Designing a minibinder against an ESAT-6-like protein

The target is an ESAT-6-like protein from Bacillota.

Target sequence: MARSITVDPAKLETASTRIDQQAADYERLYRQLFTEVDGMGAAWQGVDNVAFVNQIKGFTDDFERMTKLMRDYSEYLKMSAKTYRETQTEIANQAKRLTN

Starting binder sequence: QSEIEKEIEDLIKKLKKKMKEFKKVLKNPPPDDDFIEPIRLAIEMLETLIEILERRLEIEDDDEDREEIEELLEILKTMLEILERALEEMESQ

Predicted structure:
Amino acid sequence: MARSITVDPAKLETASTRIDQQAADYERLYRQLFTEVDGMGAAWQGVDNVAFVNQIKGFTDDFERMTKLMRDYSEYLKMSAKTYRETQTEIANQAKRLTN
Amino acid sequence: QSEIEKEIEDLIKKLKKKMKEFKKVLKNPPPDDDFIEPIRLAIEMLETLIEILERRLEIEDDDEDREEIEELLEILKTMLEILERALEEMESQ
């Protein structure tokens, strides 16, 4: 069965909620990662360790952008579900008017 | 010093290349809904970072430093699992 033309807006909304939770969990975890890395900078010795800590801190922008990407995808799913529901309502309204 | 230290240096170079590629994809996102390529790159970046820490752990003798590396690995592996689940969700839609 081809699903490329069939939309289930409830499944899109469920997927949107799931991705939002994953984005929140991901964000919480990378903030925890930075807290641990900051603690290491005070205690962890050696030139290689300092360079490594700085490398991880350089990921801050990348982690934030990935989080935003997940949230953008969630919004895309949510708007797709809304658009589909509005289209089905308009089709039903037009079909009703054809009875005259 | 060791073969493992050379391997770590090579992995760091690989990671920097992946970070650069990821930033390019995000700065110039493809039109429409190509969310899959950026998340695959992020997964590859996390996998590379995890491998670096795992190789570092093989040569680290200090118990406190080993414990700190293990804590970072736990967080990174959980982040990786989250991105892998997100990718599965994206591919199923």
């Amino acid at each position: 069965m081809a699903r490329s033309i069939t939309v289930d807006p409830a499944k899109l909304e469920t997927a949107s909620t799931r991705i939002d939770q994953q984005a929140a969990d991901y964000e919480r975890l990378y903030r925890q990662l930075f807290t641990e890395v900051d603690g290491m900078g005070a205690a962890w010795q050696g030139v290689d360790n300092v360079a490594f800590v700085n490398q991880i801190k350089g990921f801050t922008d990348d982690f934030e952008r990935m989080t935003k990407l997940m949230r953008d995808y969630s919004e895309y799913l949510k708007m797709s579900a809304k658009t589909y529901r509005e289209t089905q309502t308009e089709i039903a309204n037009q079909a009703k008017r054809l009875t005259n | 010093q060791s073969e493992i230290e050379k391997e770590i240096e090579d992995l760091i170079k690989k990671l920097k290349k992946k970070m650069k590629e990821f930033k390019k994809v995000l700065k110039n996102p493809p039109p429409d809904d190509d969310f899959i390529e950026p998340i695959r790159l992020a997964i590859e970046m996390l996998e590379t970072l995890i491998e670096i820490l795992e190789r570092r752990l093989e040569i680290e003798d200090d118990d406190e430093d080993r414990e700190e590396i293990e804590e970072l690995l736990e967080i990174l592996k959980t982040m990786l699992e989250i991105l892998e689940r997100a990718l599965e969700e994206m591919e199923s839609q």

All structures and effects described here are computed predictions, judged at the binding interface, and none is measured.

Q: The first step makes the binder replacements I39L+I75A, in helices 2 and 3. What happens?

A: The pair is predicted to weaken binding greatly, so the starting design remains the parent sequence, the best so far, on which the next step builds. Binder I75 lies against target L29, Q32 and L33, whereas alanine only grazes L29. At binder position 39, leucine gives up target M66 and just brushes L69. Lost hydrophobic packing at either site could explain the drop.

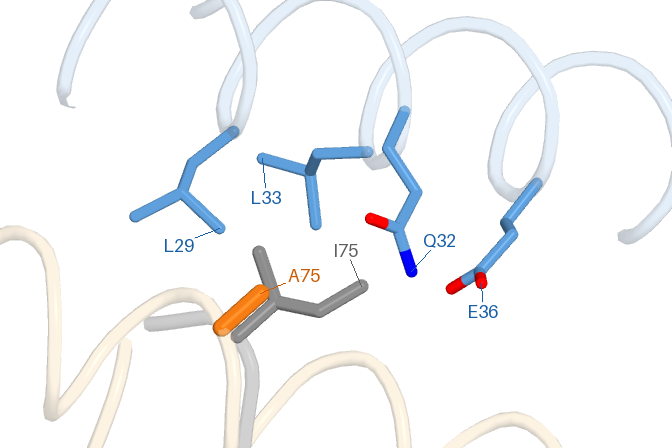
I75A, with the old side chain in gray, the new one in orange and target L29, Q32, L33 and E36 in blue. Only one of the repeated predictions is pictured each time, with dashes for its possible hydrogen bonds; the text follows the consensus of the predictions, so the two can differ.

Q: What about L26Y+L46Y+I69T, one replacement in each helix?

A: This underperforms badly in silico and is dropped. Binder Y26 keeps target R65 but loses L69, and the small, polar T69 hardly reaches target W44, which isoleucine covered. Binder Y46 keeps target F63 and adds a hydrogen bond to the target's Y26, but that does not rescue the combination.

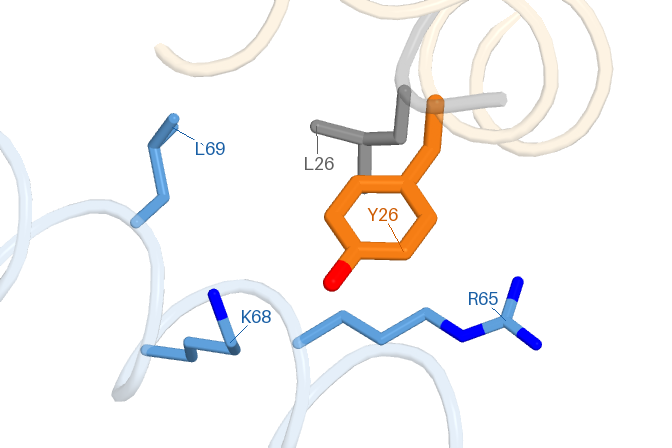
L26Y beside target R65, K68 and L69.

Q: How does F35R+A86V fare, changing the loop before helix 2 and a site late in helix 3?

A: The predicted effect is neutral, and the parent sequence stays. Binder F35 spreads across target L69, D72, Y73 and Y76, while arginine retains only Y73. Valine sits more firmly than alanine against target Q22 and M70, and binder K23 gains a salt bridge to target D62. Gains and losses may cancel.

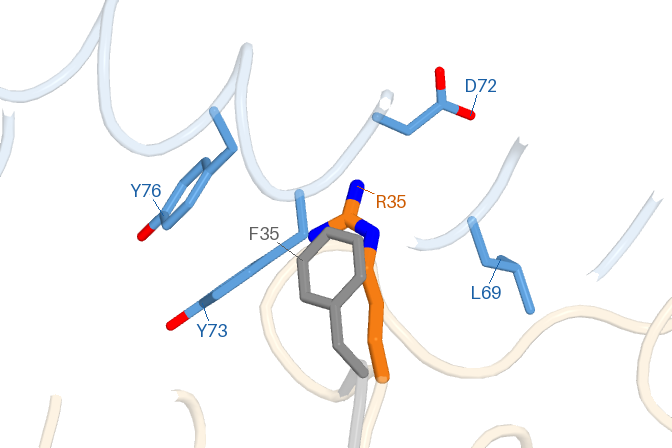
F35R with target L69, D72, Y73 and Y76.

Q: L26E+A86D puts acidic side chains in helices 1 and 3. Does that help or hurt?

A: It is expected to help, and both replacements join the parent sequence. Binder E26 loses target L69 but stays against R65, whose positive charge plausibly suits glutamate. Binder D86 reaches target I19 and M70, which alanine only skimmed. Elsewhere, target M66 trades binder I39 for M45. Neither replacement can be credited separately.

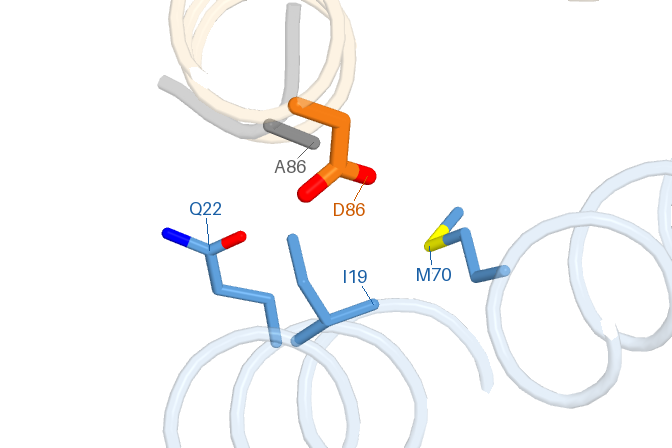
A86D among target I19, Q22 and M70.

Q: From this new parent sequence, what does F22W+R56M+I82V do across the three helices?

A: It is about level by the score and is not kept. Binder W22 holds target D62 and M66 but lets go of R65 and L69. Binder M56 adds target W44 to F52, and binder V82 keeps target Y26 while exchanging Q22, D25 and M70 for L29. The whole binder shifts, apparently redistributing contacts without net benefit.

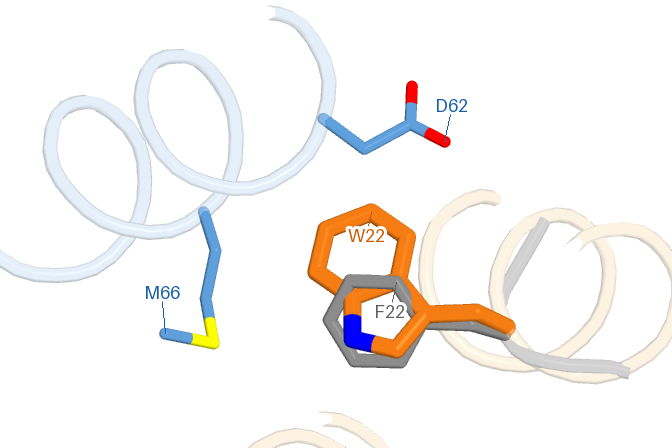
F22W near target D62 and M66, with the old binder superimposed on the new pose.

Q: Suppose helix 3 becomes more polar through L72Q+M90R. What follows?

A: The predicted effect is strongly negative, and the pair is discarded. Binder L72 nestles among target L33, V37, M40 and F52, but glutamine retains only M40, probably a poor match for so oily a patch. Binder R90 leaves target Y73 to hydrogen-bond with Q22. The binder also moves, and its L15 and M19 lose target F59.

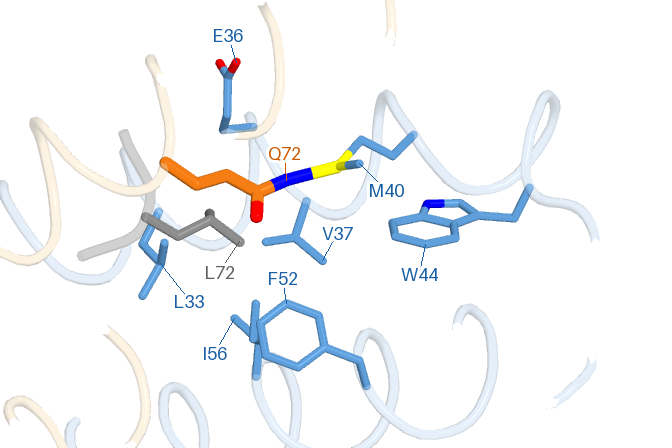
L72Q with target residues including L33, V37, M40 and F52.

Q: How does D32N+D86Y+M90R, in the first loop and helix 3, compare with the parent sequence?

A: It is inferior by the score and is left behind. Binder position 32 has no stable contact before or after. Binder Y86 adds target Y73 to I19 and M70, and binder R90 stays on that tyrosine and hydrogen-bonds to it. Meanwhile binder F35 loses target D72, Y73 and Y76, so the larger side chains may be displacing the loop.

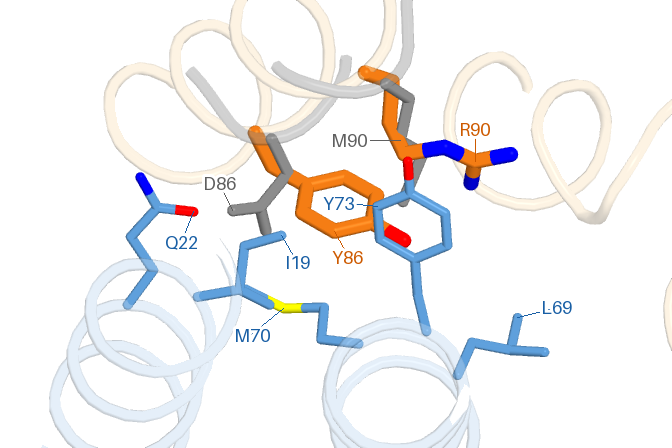
D86Y+M90R near target I19, Q22, M70 and Y73.

Q: I12F+L46F+I75W places an aromatic side chain in every helix. What is the result?

A: Binding is predicted to weaken sharply, and none is kept. Binder F12 extends from target Q55 to F52, I56 and F59, and binder F46 from target F63 to Y26, L29 and Y30. However, binder W75 loses target L33, the pose changes, and binder F35 parts from target D72 and Y76. The added bulk may prevent the helices from seating together.

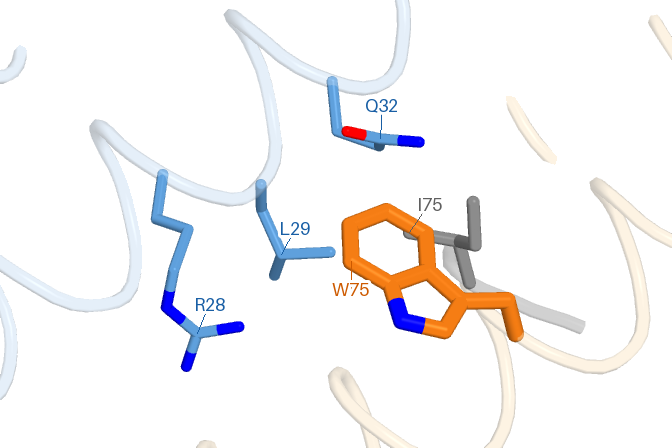
I75W by target R28, L29 and Q32, with the old binder overlaid on the new pose.

Q: What comes of M19Q+K23R+R56M, in helices 1 and 2?

A: It outperforms in silico and becomes the parent sequence. Binder M19 simply rested on target F59. Glutamine keeps that contact and hydrogen-bonds to target Q55, D62 and the backbone of G58. Binder R23, where lysine had no consistent partner, bonds to the same backbone and forms a salt bridge with target D62. Binder M56 adds target W44 and N49 to F52. This looks like polar groups meeting polar partners while methionine settles against aromatic rings, though the individual shares are unknown.

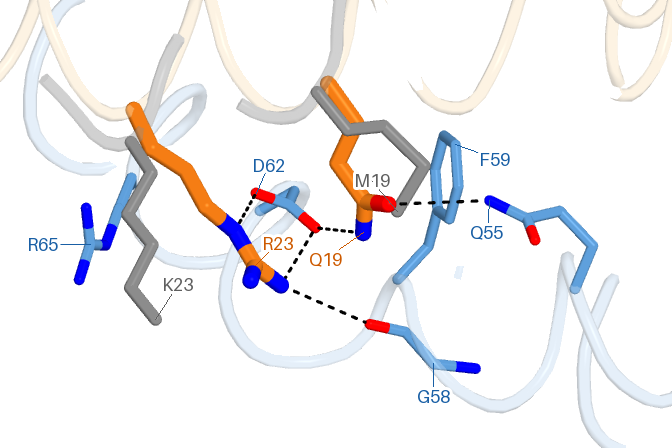
M19Q+K23R facing target Q55, G58, F59, D62 and R65.

Q: Next comes L15H+F35R+L72M, in helix 1, the first loop and helix 3. Which way does it go?

A: It is expected to hurt considerably and is rejected. Binder H15 keeps target F59 but loses Q55, and binder R35 loses target D72. Binder M72 swaps target V37 for E36, suggesting that shape matters here as well as hydrophobicity. The hydrogen bond from binder Q19 to target Q55 also disappears.

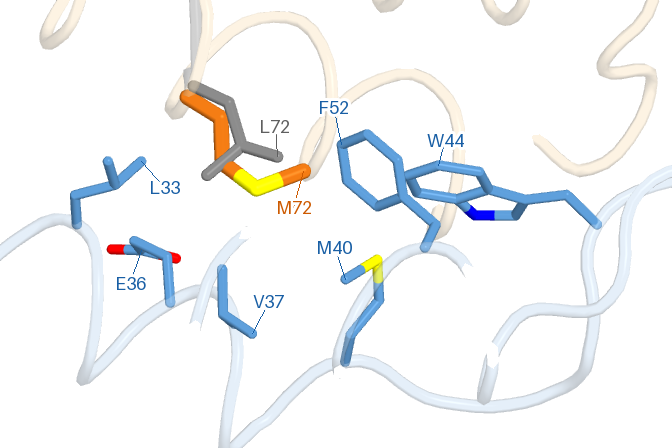
L72M amid target L33, E36, V37, M40, W44 and F52.

Q: F35P+E68G brings proline into the loop and glycine into helix 3. What is the effect?

A: Predicted binding is essentially unchanged, so the parent sequence stands. Binder P35 retains target Y73 but not D72 or Y76, and binder G68 scarcely reaches target M40, on which glutamate rested. Those lost contacts seem dispensable, although new ones from binder E71 and L72 to target E36 may compensate.

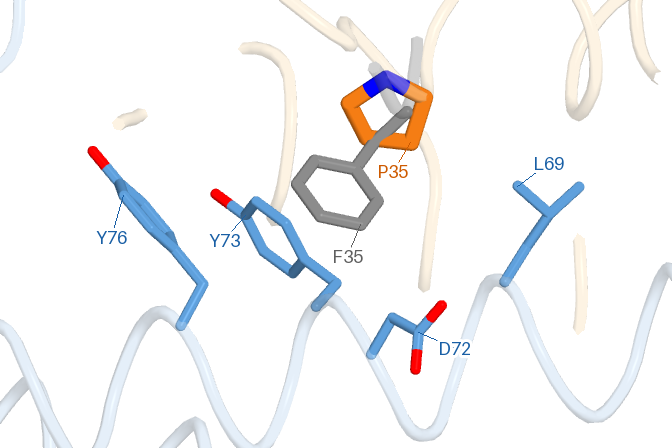
F35P next to target L69, D72, Y73 and Y76.

Q: Where does I8R+L46I+M79V, spread over all three helices, land?

A: It is far inferior by the score and is not carried forward. Binder R8 adds a salt bridge to its contact with target D48, while binder position 46 switches from target Y26 to F63. Binder M79 spans target Y26, L29, Y30 and F63, but the shorter valine misses Y30 and F63. A peripheral charge pair apparently cannot offset disturbed central packing.

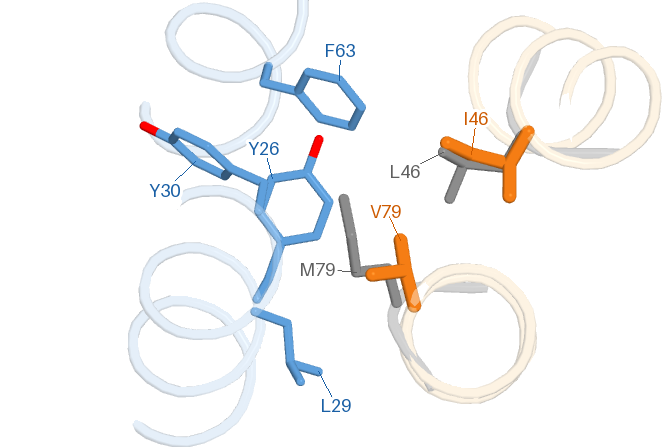
M79V+L46I opposite target Y26, L29, Y30 and F63.

Q: And F35H+I39L+L83F, in the loop and helices 2 and 3?

A: The predicted effect is large and negative, leaving the parent sequence in place. Binder H35 retains only target Y73, and binder L39 nearly loses target L69. Binder F83 adds target M66 to Y26 and M70, but binder L46 loses target Y26. Since similar losses at position 35 are tolerated in other steps, the helix replacements are likelier causes.

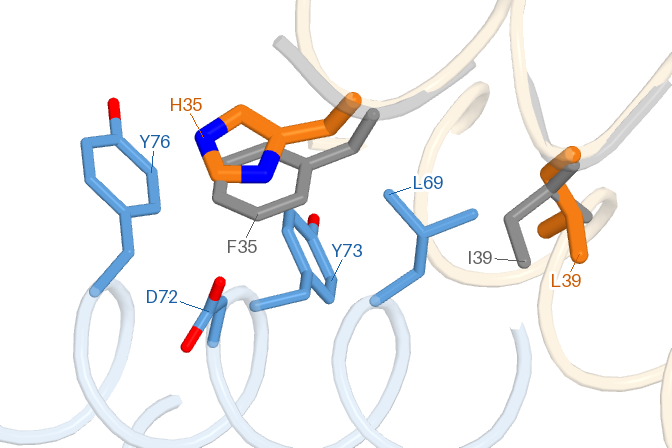
F35H+I39L alongside target L69, D72, Y73 and Y76.

Q: What should we expect of F35L+I69F+L72K, in the loop and helix 3?

A: It underperforms in silico and is set aside. Binder L35 loses target Y76, and binder F69 leaves target W44 for M40, N49 and F52. Binder K72 forms a salt bridge with target E36 but surrenders V37 and W44. Reduced packing around that tryptophan may outweigh the new charge pair.

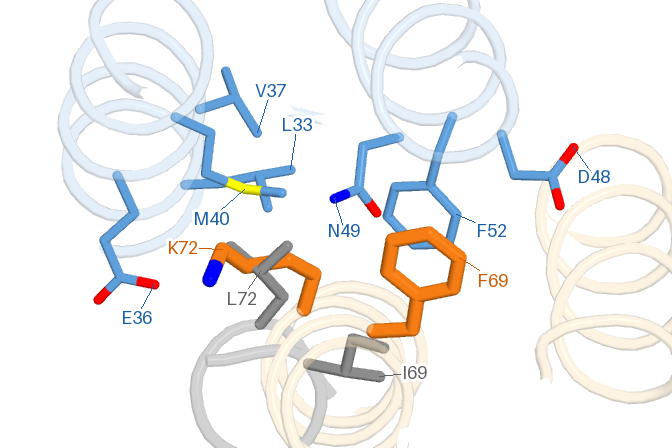
L72K+I69F with target residues including E36, V37, M40, N49 and F52.

Q: R23K+M56E+L72H again touches each helix. How does it turn out?

A: It is predicted to weaken binding markedly and is dropped. Binder K23 lacks arginine's bonds to target G58 and D62 and sits near the similarly charged R65. Binder E56 holds none of methionine's contacts with target W44, N49 and F52. Binder H72 loses target L33, V37 and W44, and the binder changes position. Both polar and hydrophobic anchors seem to suffer.

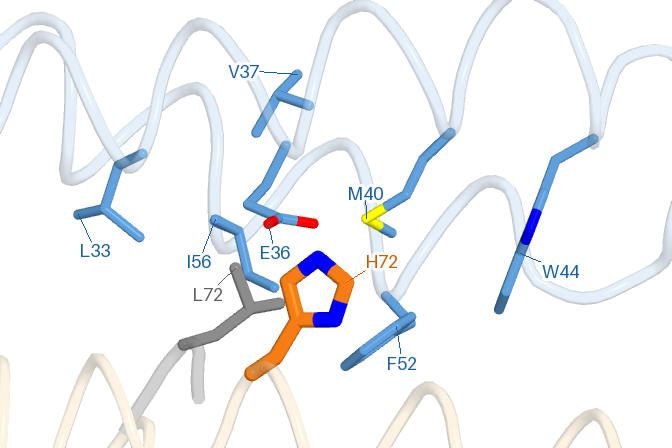
L72H near target residues including L33, V37, M40 and W44.

Q: Does L53M+I82S, in helices 2 and 3, change the picture?

A: It underperforms by a wide margin in silico, so neither replacement stays. Binder M53 meets target F52 just as leucine did. Binder I82 lies along target Q22, D25 and Y26, whereas serine only grazes Q22 and Y26. That loss is a plausible cause, though binder Q19 also loses its hydrogen bond to target Q55.

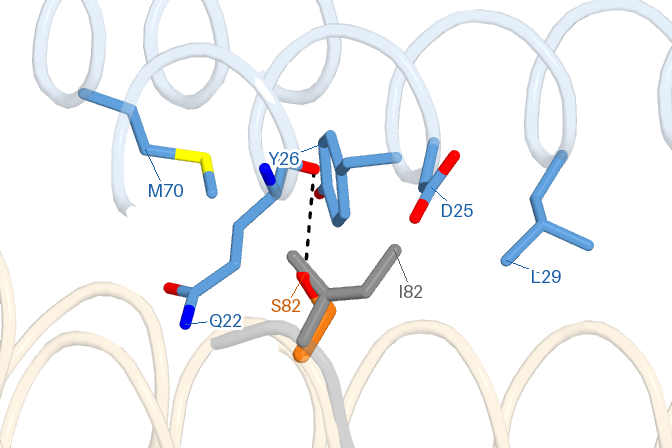
I82S beside target Q22, D25, Y26, L29 and M70.

Q: What happens with E5S+I75L, near the start of helix 1 and in the middle of helix 3?

A: The two designs are comparable in silico, and the parent sequence is retained. Binder S5 replaces a like-charge encounter with target D48 by a hydrogen bond. Binder L75 keeps target Q32 and L33 but loses L29. The changes may offset each other, or both may matter little.

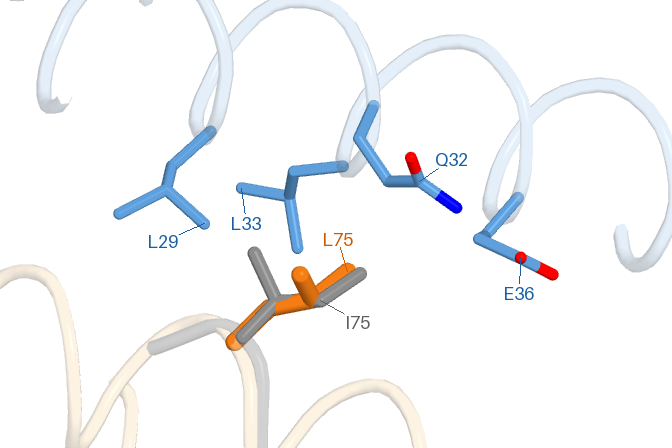
I75L with target L29, Q32, L33 and E36.

Q: How about E60V+M79I, in the second loop and helix 3?

A: This step is expected to hurt greatly and is not adopted. Binder V60 reaches target W44 and V47, where glutamate only brushed N49. Binder I79 keeps target Y26, L29 and Y30 but, like valine, misses F63. Methionine's long, unbranched chain may be needed there, although neither replacement at 79 is tested alone.

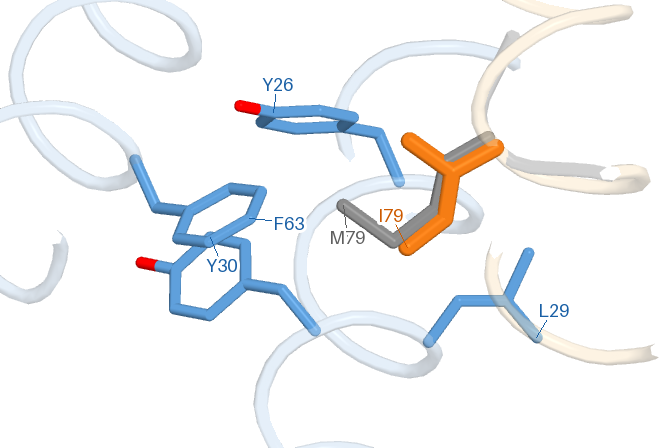
M79I facing target Y26, L29, Y30 and F63.

Q: What does E26L+F35Y+E71D do, in helix 1, the first loop and helix 3?

A: It makes little predicted difference, and the parent sequence is unchanged. Binder L26 still touches target R65 and L69, without the salt bridge to R65 that glutamate makes in the current parent sequence. Binder Y35 loses target Y76, and binder D71 remains near the like charge of target E36. The salt bridge therefore appears inessential in this setting.

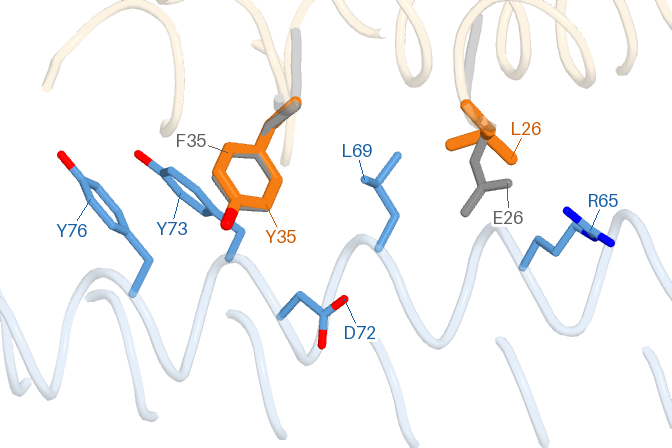
F35Y+E26L by target R65, L69, D72, Y73 and Y76.

The best design overall carries L26E+A86D and M19Q+K23R+R56M. It outperforms the starting binder in silico, and its interface is predicted with confidence.

Final binder sequence: QSEIEKEIEDLIKKLKKKQKEFRKVEKNPPPDDDFIEPIRLAIEMLETLIEILERMLEIEDDDEDREEIEELLEILKTMLEILERDLEEMESQ

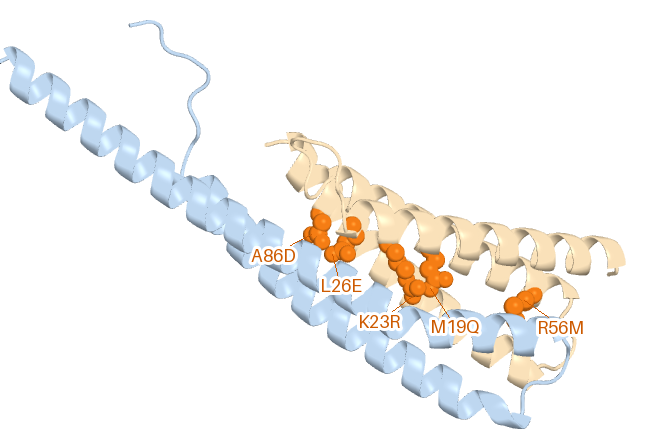
The whole final complex, with the target in pale blue, the binder in pale orange and side chains that differ from the start as orange spheres.

For this target, the predictions favor a closely fitted hydrophobic stripe along binder helix 3. That means leucine at 72 against target L33, V37, M40 and W44, isoleucine or leucine at 75 against target Q32 and L33, and methionine at 79 reaching target F63. They also favor keeping binder I69 on target W44, binder L46 and I82 on target Y26, and binder I39 near target L69.

Around that core, the favored design has hydrogen-bonding glutamine at binder position 19 and arginine at 23 facing target G58 and D62, with methionine at 56 against target W44 and F52. Binder E26 and D86 are favored as a pair, although leucine can return at 26 with little apparent cost. Binder position 35 seems tolerant despite its broad contacts.

The predictions disfavor designs that put very small or polar residues in the hydrophobic stripe, or aromatic bulk at binder positions 46, 75 and 83, even when a new hydrogen bond or salt bridge appears. Because every step combines replacements, these preferences for single positions remain inferences.